An isoleucine in a surface loop, just past a neighbouring arginine and aspartate, offers a greasy foothold amid the charges of ThiS, a thiamine biosynthesis protein from Desulfuromonas. This protein was the target for a 124-residue nanobody. All the structures and binding outcomes described here came from computation, and none was measured.

The target sequence: MDITVNNQSRTVTQGQTLADLINDMKLDAARIAVEYNRDILTREQLAEVSLKEGDTIEIVNFVGGG

The starting nanobody: QVKLEESGGGLVQAGGSLRLSCAASERISDDYAVAWFRQAPGAEREFVAVISWGRGSTYYADSVKGRFTISRDNAKVTVYLQMNNLKREDTAVYFCAVFHRSVFNIDDEDIVYWGQGTQVTVSS

Predicted structure:
């Protein structure tokens, strides 16, 4: 199924959570903010959200590359 | 190009309170967010809090949760950071940043707009 992450399409597995997505992207949950369908979620909420077809996710990384 | 001006910093005793302001030079669309960051001498810049301009959704770093409150005033195009129960470890230069909600890297200077910073010093 397909979702949008920072305006880019991404194919994800049925049953996958936001926490699973963040781990697959090799991101540190402590260093990002995640907006799920226009709501900014807490770190605890990331494991509670199952991804659905057409979900829109925005991830901002607070730690620059390097 | 949007310009940001931080104010409200200063010297305060531990346990005290300050309110920082971040005023924008032009209206901010609902697709943007405003965040506060801070940087102590010799340390990396640290995330503090963020508010979405559209829904007003907020998120806080663990180190400030329960003590700091981010808010906005749409008419004044201003974001506030209310800092209560200040501690010596809160001493830093505080910066605001404005960015489109789709920005992945906060350090992208072409698309993230930073203020010049305001000094907060917490004494014992």
């Amino acid at each position: 199924m397909d979702i949008t992450v920072n305006n880019q399409s991404r194919t994800v597995t049925q049953g996958q959570t936001l926490a699973d997505l963040i781990n697959d992207m090799k991101l540190d949950a402590a260093r990002i903010a995640v907006e799920y369908n226009r709501d900014i979620l807490t770190r605890e909420q990331l494991a509670e959200v199952s991804l659905k077809e057409g979900d829109t996710i925005e991830i901002v990384n607070f730690v620059g590359g390097g | 190009q949007v310009k940001l001006e931080e104010s409200g910093g200063g010297l305060v005793q531990a346990g005290g309170s300050l309110r920082l302001s971040c005023a924008a030079s032009e209206r901010i669309s609902d697709d943007y967010a405003v965040a506060w960051f801070r940087q102590a001498p010799g340390a990396e810049r640290e995330f503090v809090a963020v508010i979405s301009w559209g829904r007003g959704s907020t998120y806080y770093a663990d180190s400030v949760k329960g003590r700091f409150t981010i808010s906005r005033d749409n008419a004044k195009v201003t974001v506030y950071l209310q800092m209560n129960n200040l501690k010596r470890e809160d001493t830093a230069v505080y910066f605001c940043a404005v960015f489109h909600r789709s920005v992945f890297n906060i350090d992208d200077e072409d698309i993230v707009y930073w203020g010049q910073g305001t000094q907060v010093t917490v004494s014992s």

Residues are numbered sequentially along each chain, without an antibody numbering scheme. In the starting model, the nanobody's CDR2 covered that isoleucine, I40. Its CDR3 lay along the target strand running from E58 to N61, and framework residues F37 and F47 rested on target F62. Each trial altered the best design so far, called the template.

The first trial, S57Y in CDR2, was predicted to bind worse. The serine had sat against target I40 and hydrogen bonded to its backbone, whereas the tyrosine variant could not be placed on the target with confidence. A short side chain can reach a backbone at close quarters, and a large ring probably did not fit the same space.

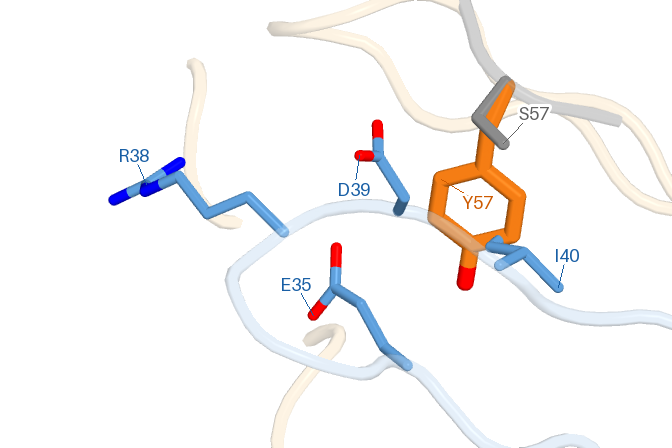
S57Y laid onto the template's pose near target R38, D39 and I40, with the old side chain gray, the new one orange and target residues blue. In every panel, a dashed line is a polar contact in that particular model; the description keeps to bonds found in a majority of the models.

Trial 2 combined T58R+I106L, and the predicted effect was negative. T58 in CDR2 had only grazed target I40. I106 in CDR3 had nestled against target V60, N61 and F62, pairing its backbone with that of N61. No reliable pose emerged for the variant. Leucine branches differently from isoleucine and may have disturbed that pairing, but the new arginine could equally have been responsible.

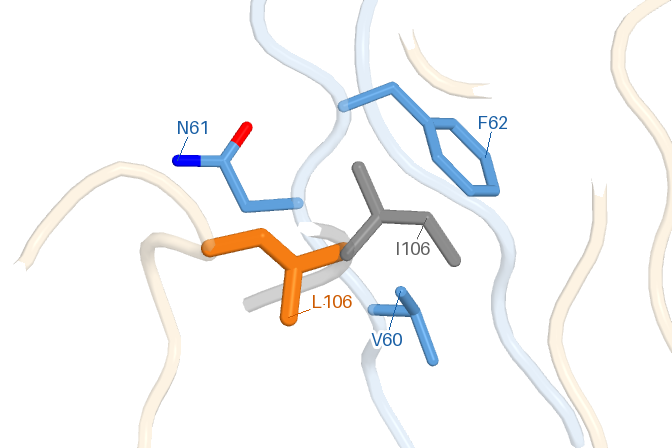
I106L beside target V60, N61 and F62.

With Y59D+F104R in trial 3, the modelled interface improved. In CDR2, Y59 had covered target I40 and T42, while the smaller aspartate touched only T42. In CDR3, F104 had leaned on target N6, L27 and I59. Arginine gave up L27 and I59 but stayed against N6, hydrogen bonded to it and formed a salt bridge with target E58, all while keeping the backbone bond to N61.

Elsewhere, binder S102 lost its hydrogen bond to target N6, and binder I106 slipped off target V60. A long, positive side chain plausibly suited this polar, acidic patch, although the two substitutions were not tested apart. Both entered the template.

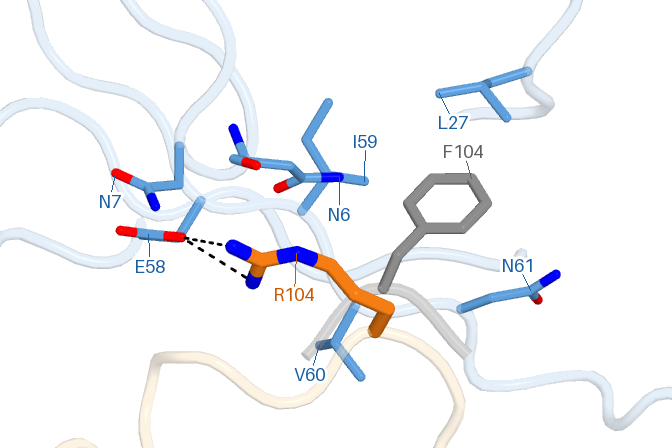
F104R among target N6, L27, E58, I59 and N61.

In trial 4, D59Y+R104S was predicted to bind far worse. It restored the tyrosine next to target T42 and removed the arginine that had engaged target N6 and E58, and the complex no longer had a dependable pose. Serine offers neither arginine's charge nor the original phenylalanine's bulk, so it may have left that patch bare.

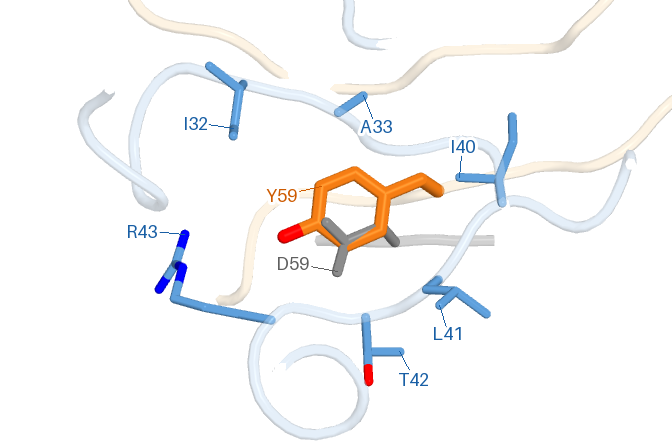
D59Y near target I40, L41, T42 and R43.

Trial 5 tried D59Y+R101K, with a strongly negative predicted effect. Besides the aspartate's contact with target T42, this changed a CDR3 arginine that had lain against target R38 and formed salt bridges with target E35 and E58. The variant's position was uncertain. Lysine keeps the charge but lacks the broad guanidinium group that can span neighbouring carboxylates, which may have mattered, as may the returning tyrosine.

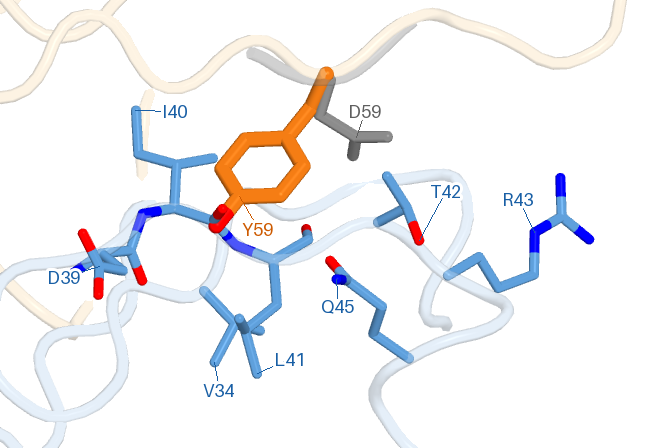
D59Y laid onto the template's pose, near target I40, L41, T42 and R43.

The modelled interface deteriorated sharply in trial 6, which made the single substitution D31L. This CDR1 aspartate had formed a salt bridge with target R38. Leucine cannot pair with a charge, and no convincing pose was found for it. This template seemed to rely on the aspartate to settle into place.

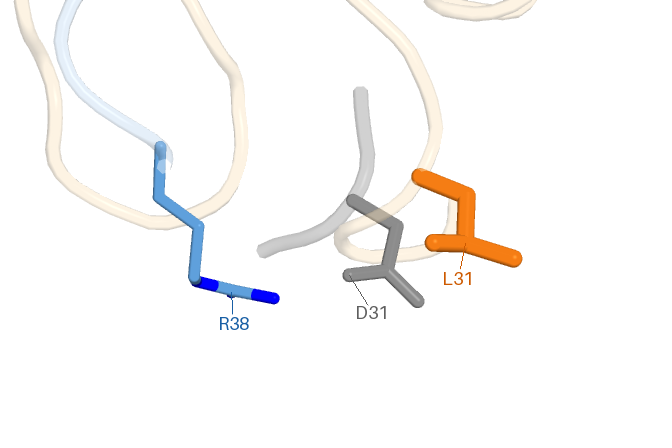
D31L beside target R38.

D59N, in trial 7, was predicted to bind worse. The asparagine kept the aspartate's contact with target T42 and added one with L41, while over in CDR3, R104 lost its hydrogen bond to target N6. The two side chains are nearly the same shape and differ mainly in charge, but the local contacts did not explain the decline.

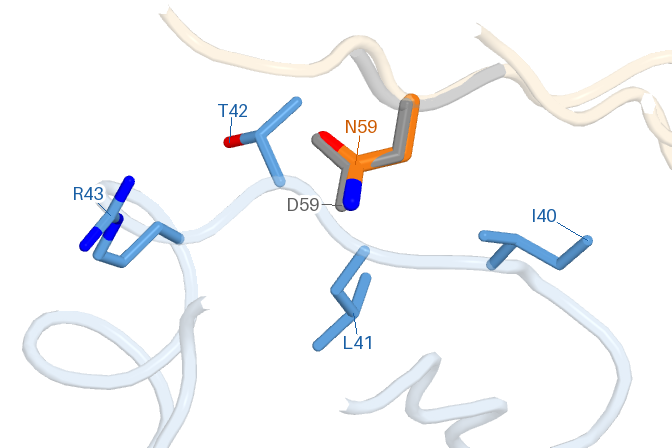
D59N near target I40, L41, T42 and R43.

For R55W+D107T in trial 8, the predicted effect was heavily negative. R55 in CDR2 had rested on target R38 and formed a salt bridge with D39, and D107 in CDR3 had touched target G64 and hydrogen bonded to its backbone. The variant could not be docked reliably. Both positions had lost a charged side chain at once, so the damage could not be assigned to either.

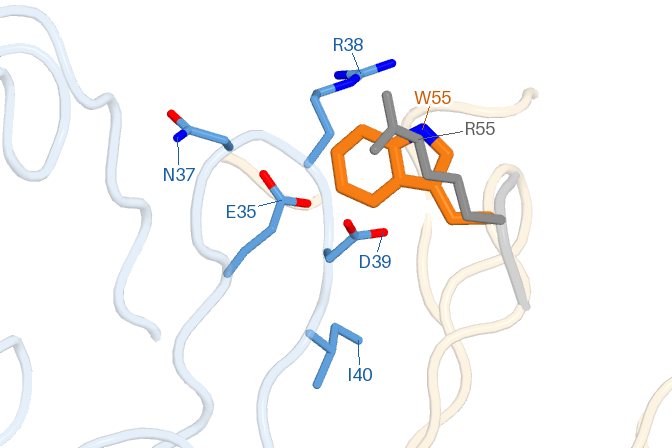
R55W laid onto the template's pose, near target N37, R38, D39 and I40.

Trial 9 brought V50F+R101K, and the variant was predicted to bind much worse. V50 in CDR2 had made a compact hydrophobic contact with target I40, and R101 had linked target E35 and E58. The model gave no trustworthy placement. Phenylalanine may have crowded I40, and lysine may have spanned the acids poorly. R101K had now featured in two steep declines, though never alone.

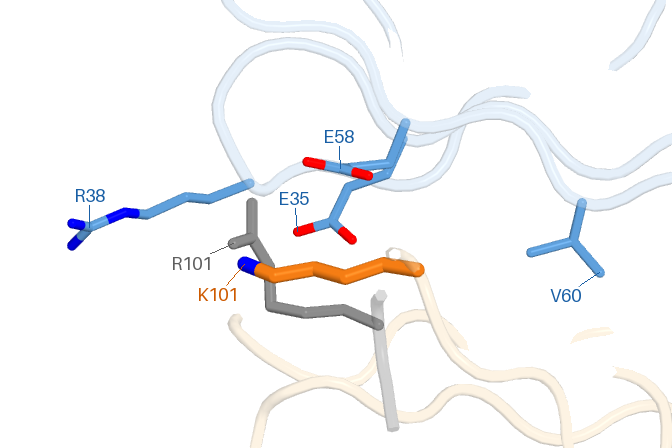
R101K among target E35, R38, E58 and V60.

In trial 10, D31G made the modelled interface deteriorate badly. Glycine removed the side chain that had paired with target R38, leaving the pose unresolved. Since a bulky replacement and a minimal one had fared alike on this template, the lost charge was a likelier cause than size.

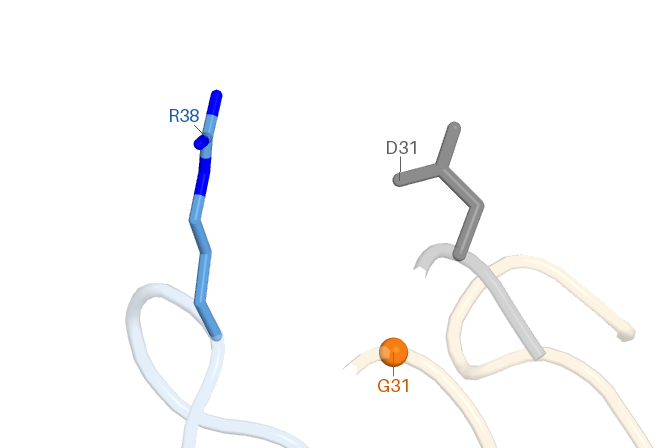
D31G beside target R38.

Trial 11 introduced A33H+T58W, and the predicted effect was positive. The binder's A33 in CDR1 had only brushed target I40, but histidine pressed against it and hydrogen bonded to target E35. In CDR2, T58 had been at the fringe of target I40 and T42, and tryptophan settled onto T42.

Both substitutions turned marginal contacts into real ones, so either or both could explain the gain. Histidine looked well matched to its spot, with a flat ring for the isoleucine and a hydrogen bond donor for the glutamate. The pair was carried forward.

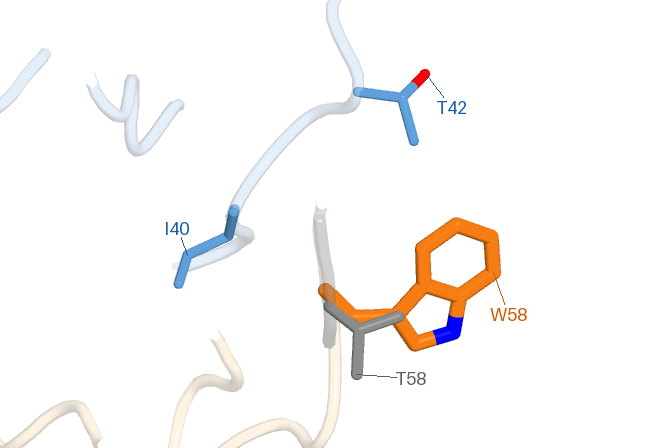
T58W next to target I40 and T42.

S52M+S57Y, in trial 12, was predicted to bind far worse. Both CDR2 serines had lain against target I40, with S57 also touching D39 and bonding to the I40 backbone. With the larger side chains, no credible pose remained. This echoed the result for S57Y alone and suggested that space was tight, though the methionine's share was unknown.

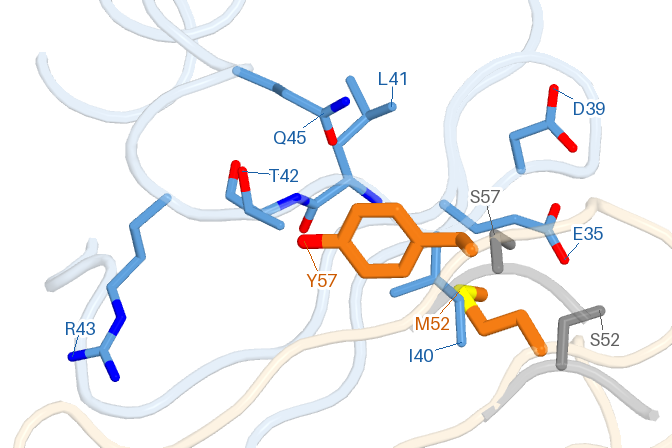
S52M+S57Y laid onto the template's pose, near target E35, D39, I40 and L41.

The modelled interface improved with I111L in trial 13. Neither isoleucine nor leucine at this CDR3 position made lasting contact with the target, and binder D107 actually lost its hydrogen bond to target G64. The contacts therefore did not account for the gain, although an effect on the loop's shape was conceivable. L111 joined the template.

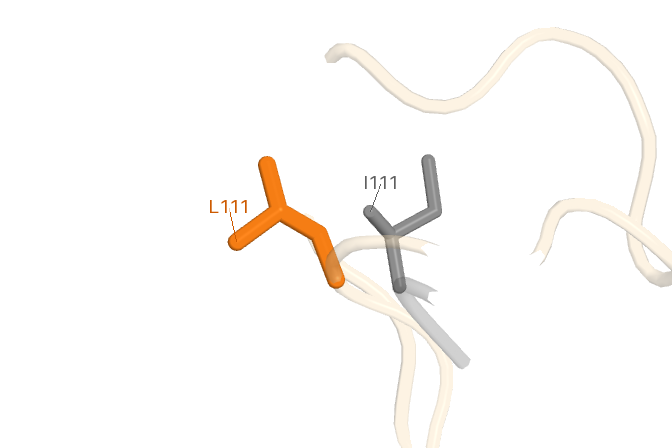
I111L, with no target residue close enough to be drawn.

Trial 14 paired R55L+D59E and was predicted to bind worse. Leucine at 55 touched target R38 and D39 but could not keep the salt bridge to D39. By now the template's D59 lay against target L41 and T42, with both a backbone hydrogen bond and a salt bridge to R43.

The longer glutamate kept T42 and the hydrogen bond, but lost L41 and the salt bridge and came near the like charge of target E44. Binder S57 also drew away from target D39. Poorer charge matching at either substituted position could have caused the decline.

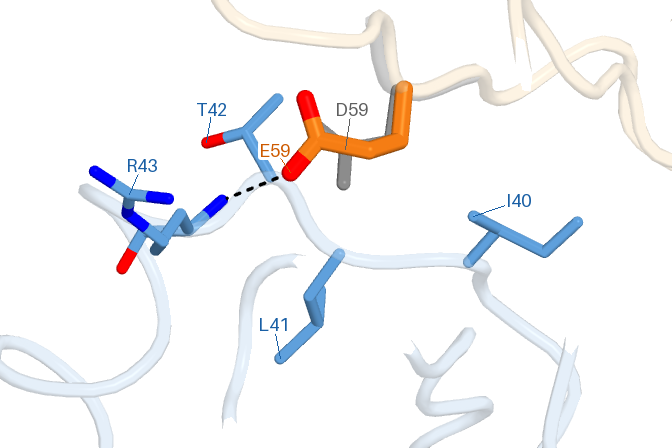
D59E near target I40, L41, T42 and R43.

In trial 15, H33R+V50W had a large negative predicted effect. Arginine replaced the histidine's hydrogen bond to target E35 with a salt bridge, but left I40 and brought its positive charge close to target R38. Tryptophan reached beyond the valine's contact with I40 to target A33, V60 and F62.

Meanwhile, binder S52, W58 and D59 lost their contacts with target I40, T42 and L41, respectively. The added bulk may have levered CDR2 out of place, and repulsion from R38 may have contributed. New contacts at the substituted positions did not add up to a better design.

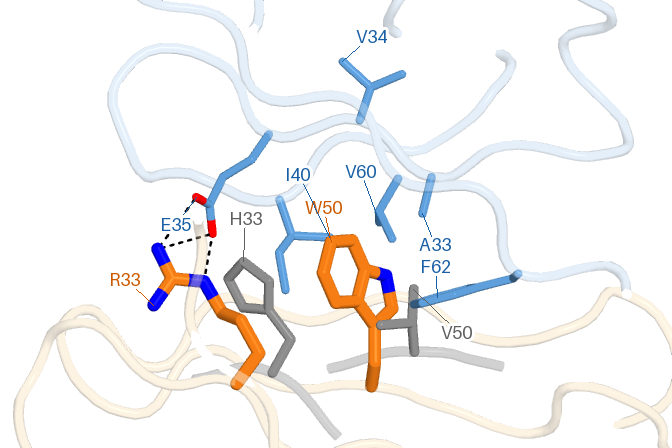
H33R+V50W among target A33, E35, I40, V60 and F62.

Trial 16 returned to D31L, and predicted binding was essentially unchanged. The salt bridge to target R38 disappeared and leucine hardly reached that residue, but the backbone of binder D30 picked up a hydrogen bond to it. The same substitution had been very costly before A33H, T58W and I111L arrived, so the newer template perhaps had enough other support to cope. D31 was retained.

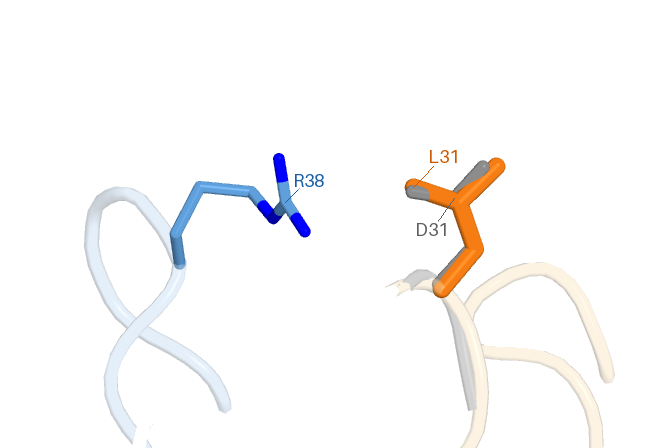
D31L next to target R38.

With D59H in trial 17, the modelled interface neither improved nor deteriorated appreciably. Histidine kept the contact with target T42, but gave up L41 and both the hydrogen bond and the salt bridge to R43. Those interactions were apparently dispensable here, which argued against a strict need for negative charge at this position. The template kept D59.

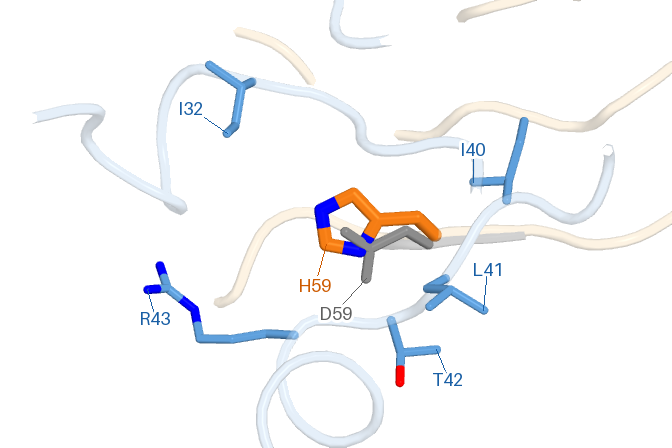
D59H near target I40, L41, T42 and R43.

The best design overall was the one from trial 13, carrying A33H+T58W+Y59D+F104R+I111L. It was predicted to bind far better than the starting nanobody, and its interface was modelled with confidence.

Its sequence: QVKLEESGGGLVQAGGSLRLSCAASERISDDYHVAWFRQAPGAEREFVAVISWGRGSWDYADSVKGRFTISRDNAKVTVYLQMNNLKREDTAVYFCAVFHRSVRNIDDEDLVYWGQGTQVTVSS

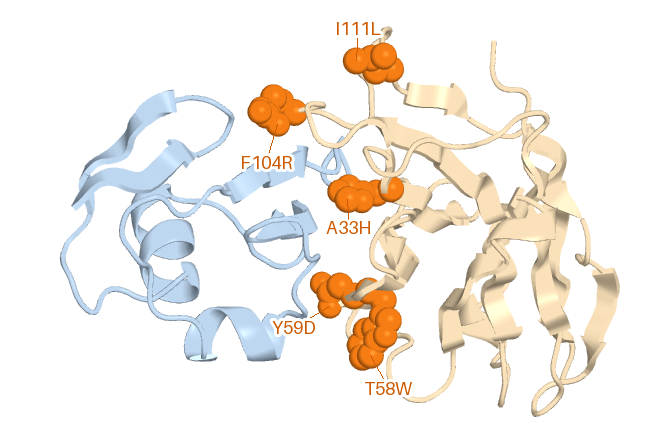
The whole final complex, with the target pale blue, the binder pale orange and side chains that differ from the start as orange spheres.

For this target, the predictions favor a close fit around I40, with compact binder residues V50, S52 and S57, and a histidine at 33 that also reaches target E35. Along the target's strand, they favor arginines at binder 101 and 104 facing the acids E35 and E58, and backbone pairing from 104 and 106 to target N61. Hydrophobic cover completes the model, with binder F99 on target V60 and binder F37, F47 and I106 on target F62.

Around the target's charged loop, the preferred design places binder R55 against D39, W58 on T42 and aspartates at 31 and 59 opposite R38 and R43. Either aspartate could be replaced without predicted loss on the best template, by leucine and histidine respectively, though earlier changes at both positions were costly. Leucine is favored at binder 111, for reasons the contacts leave open.

The clearest thing to avoid is tyrosine at binder 57. Bulk at 50 or 52, lysine at 101, serine at 104, loss of the arginine at 55, and new charges beside like ones on the target also call for caution, although each was tried only alongside another substitution.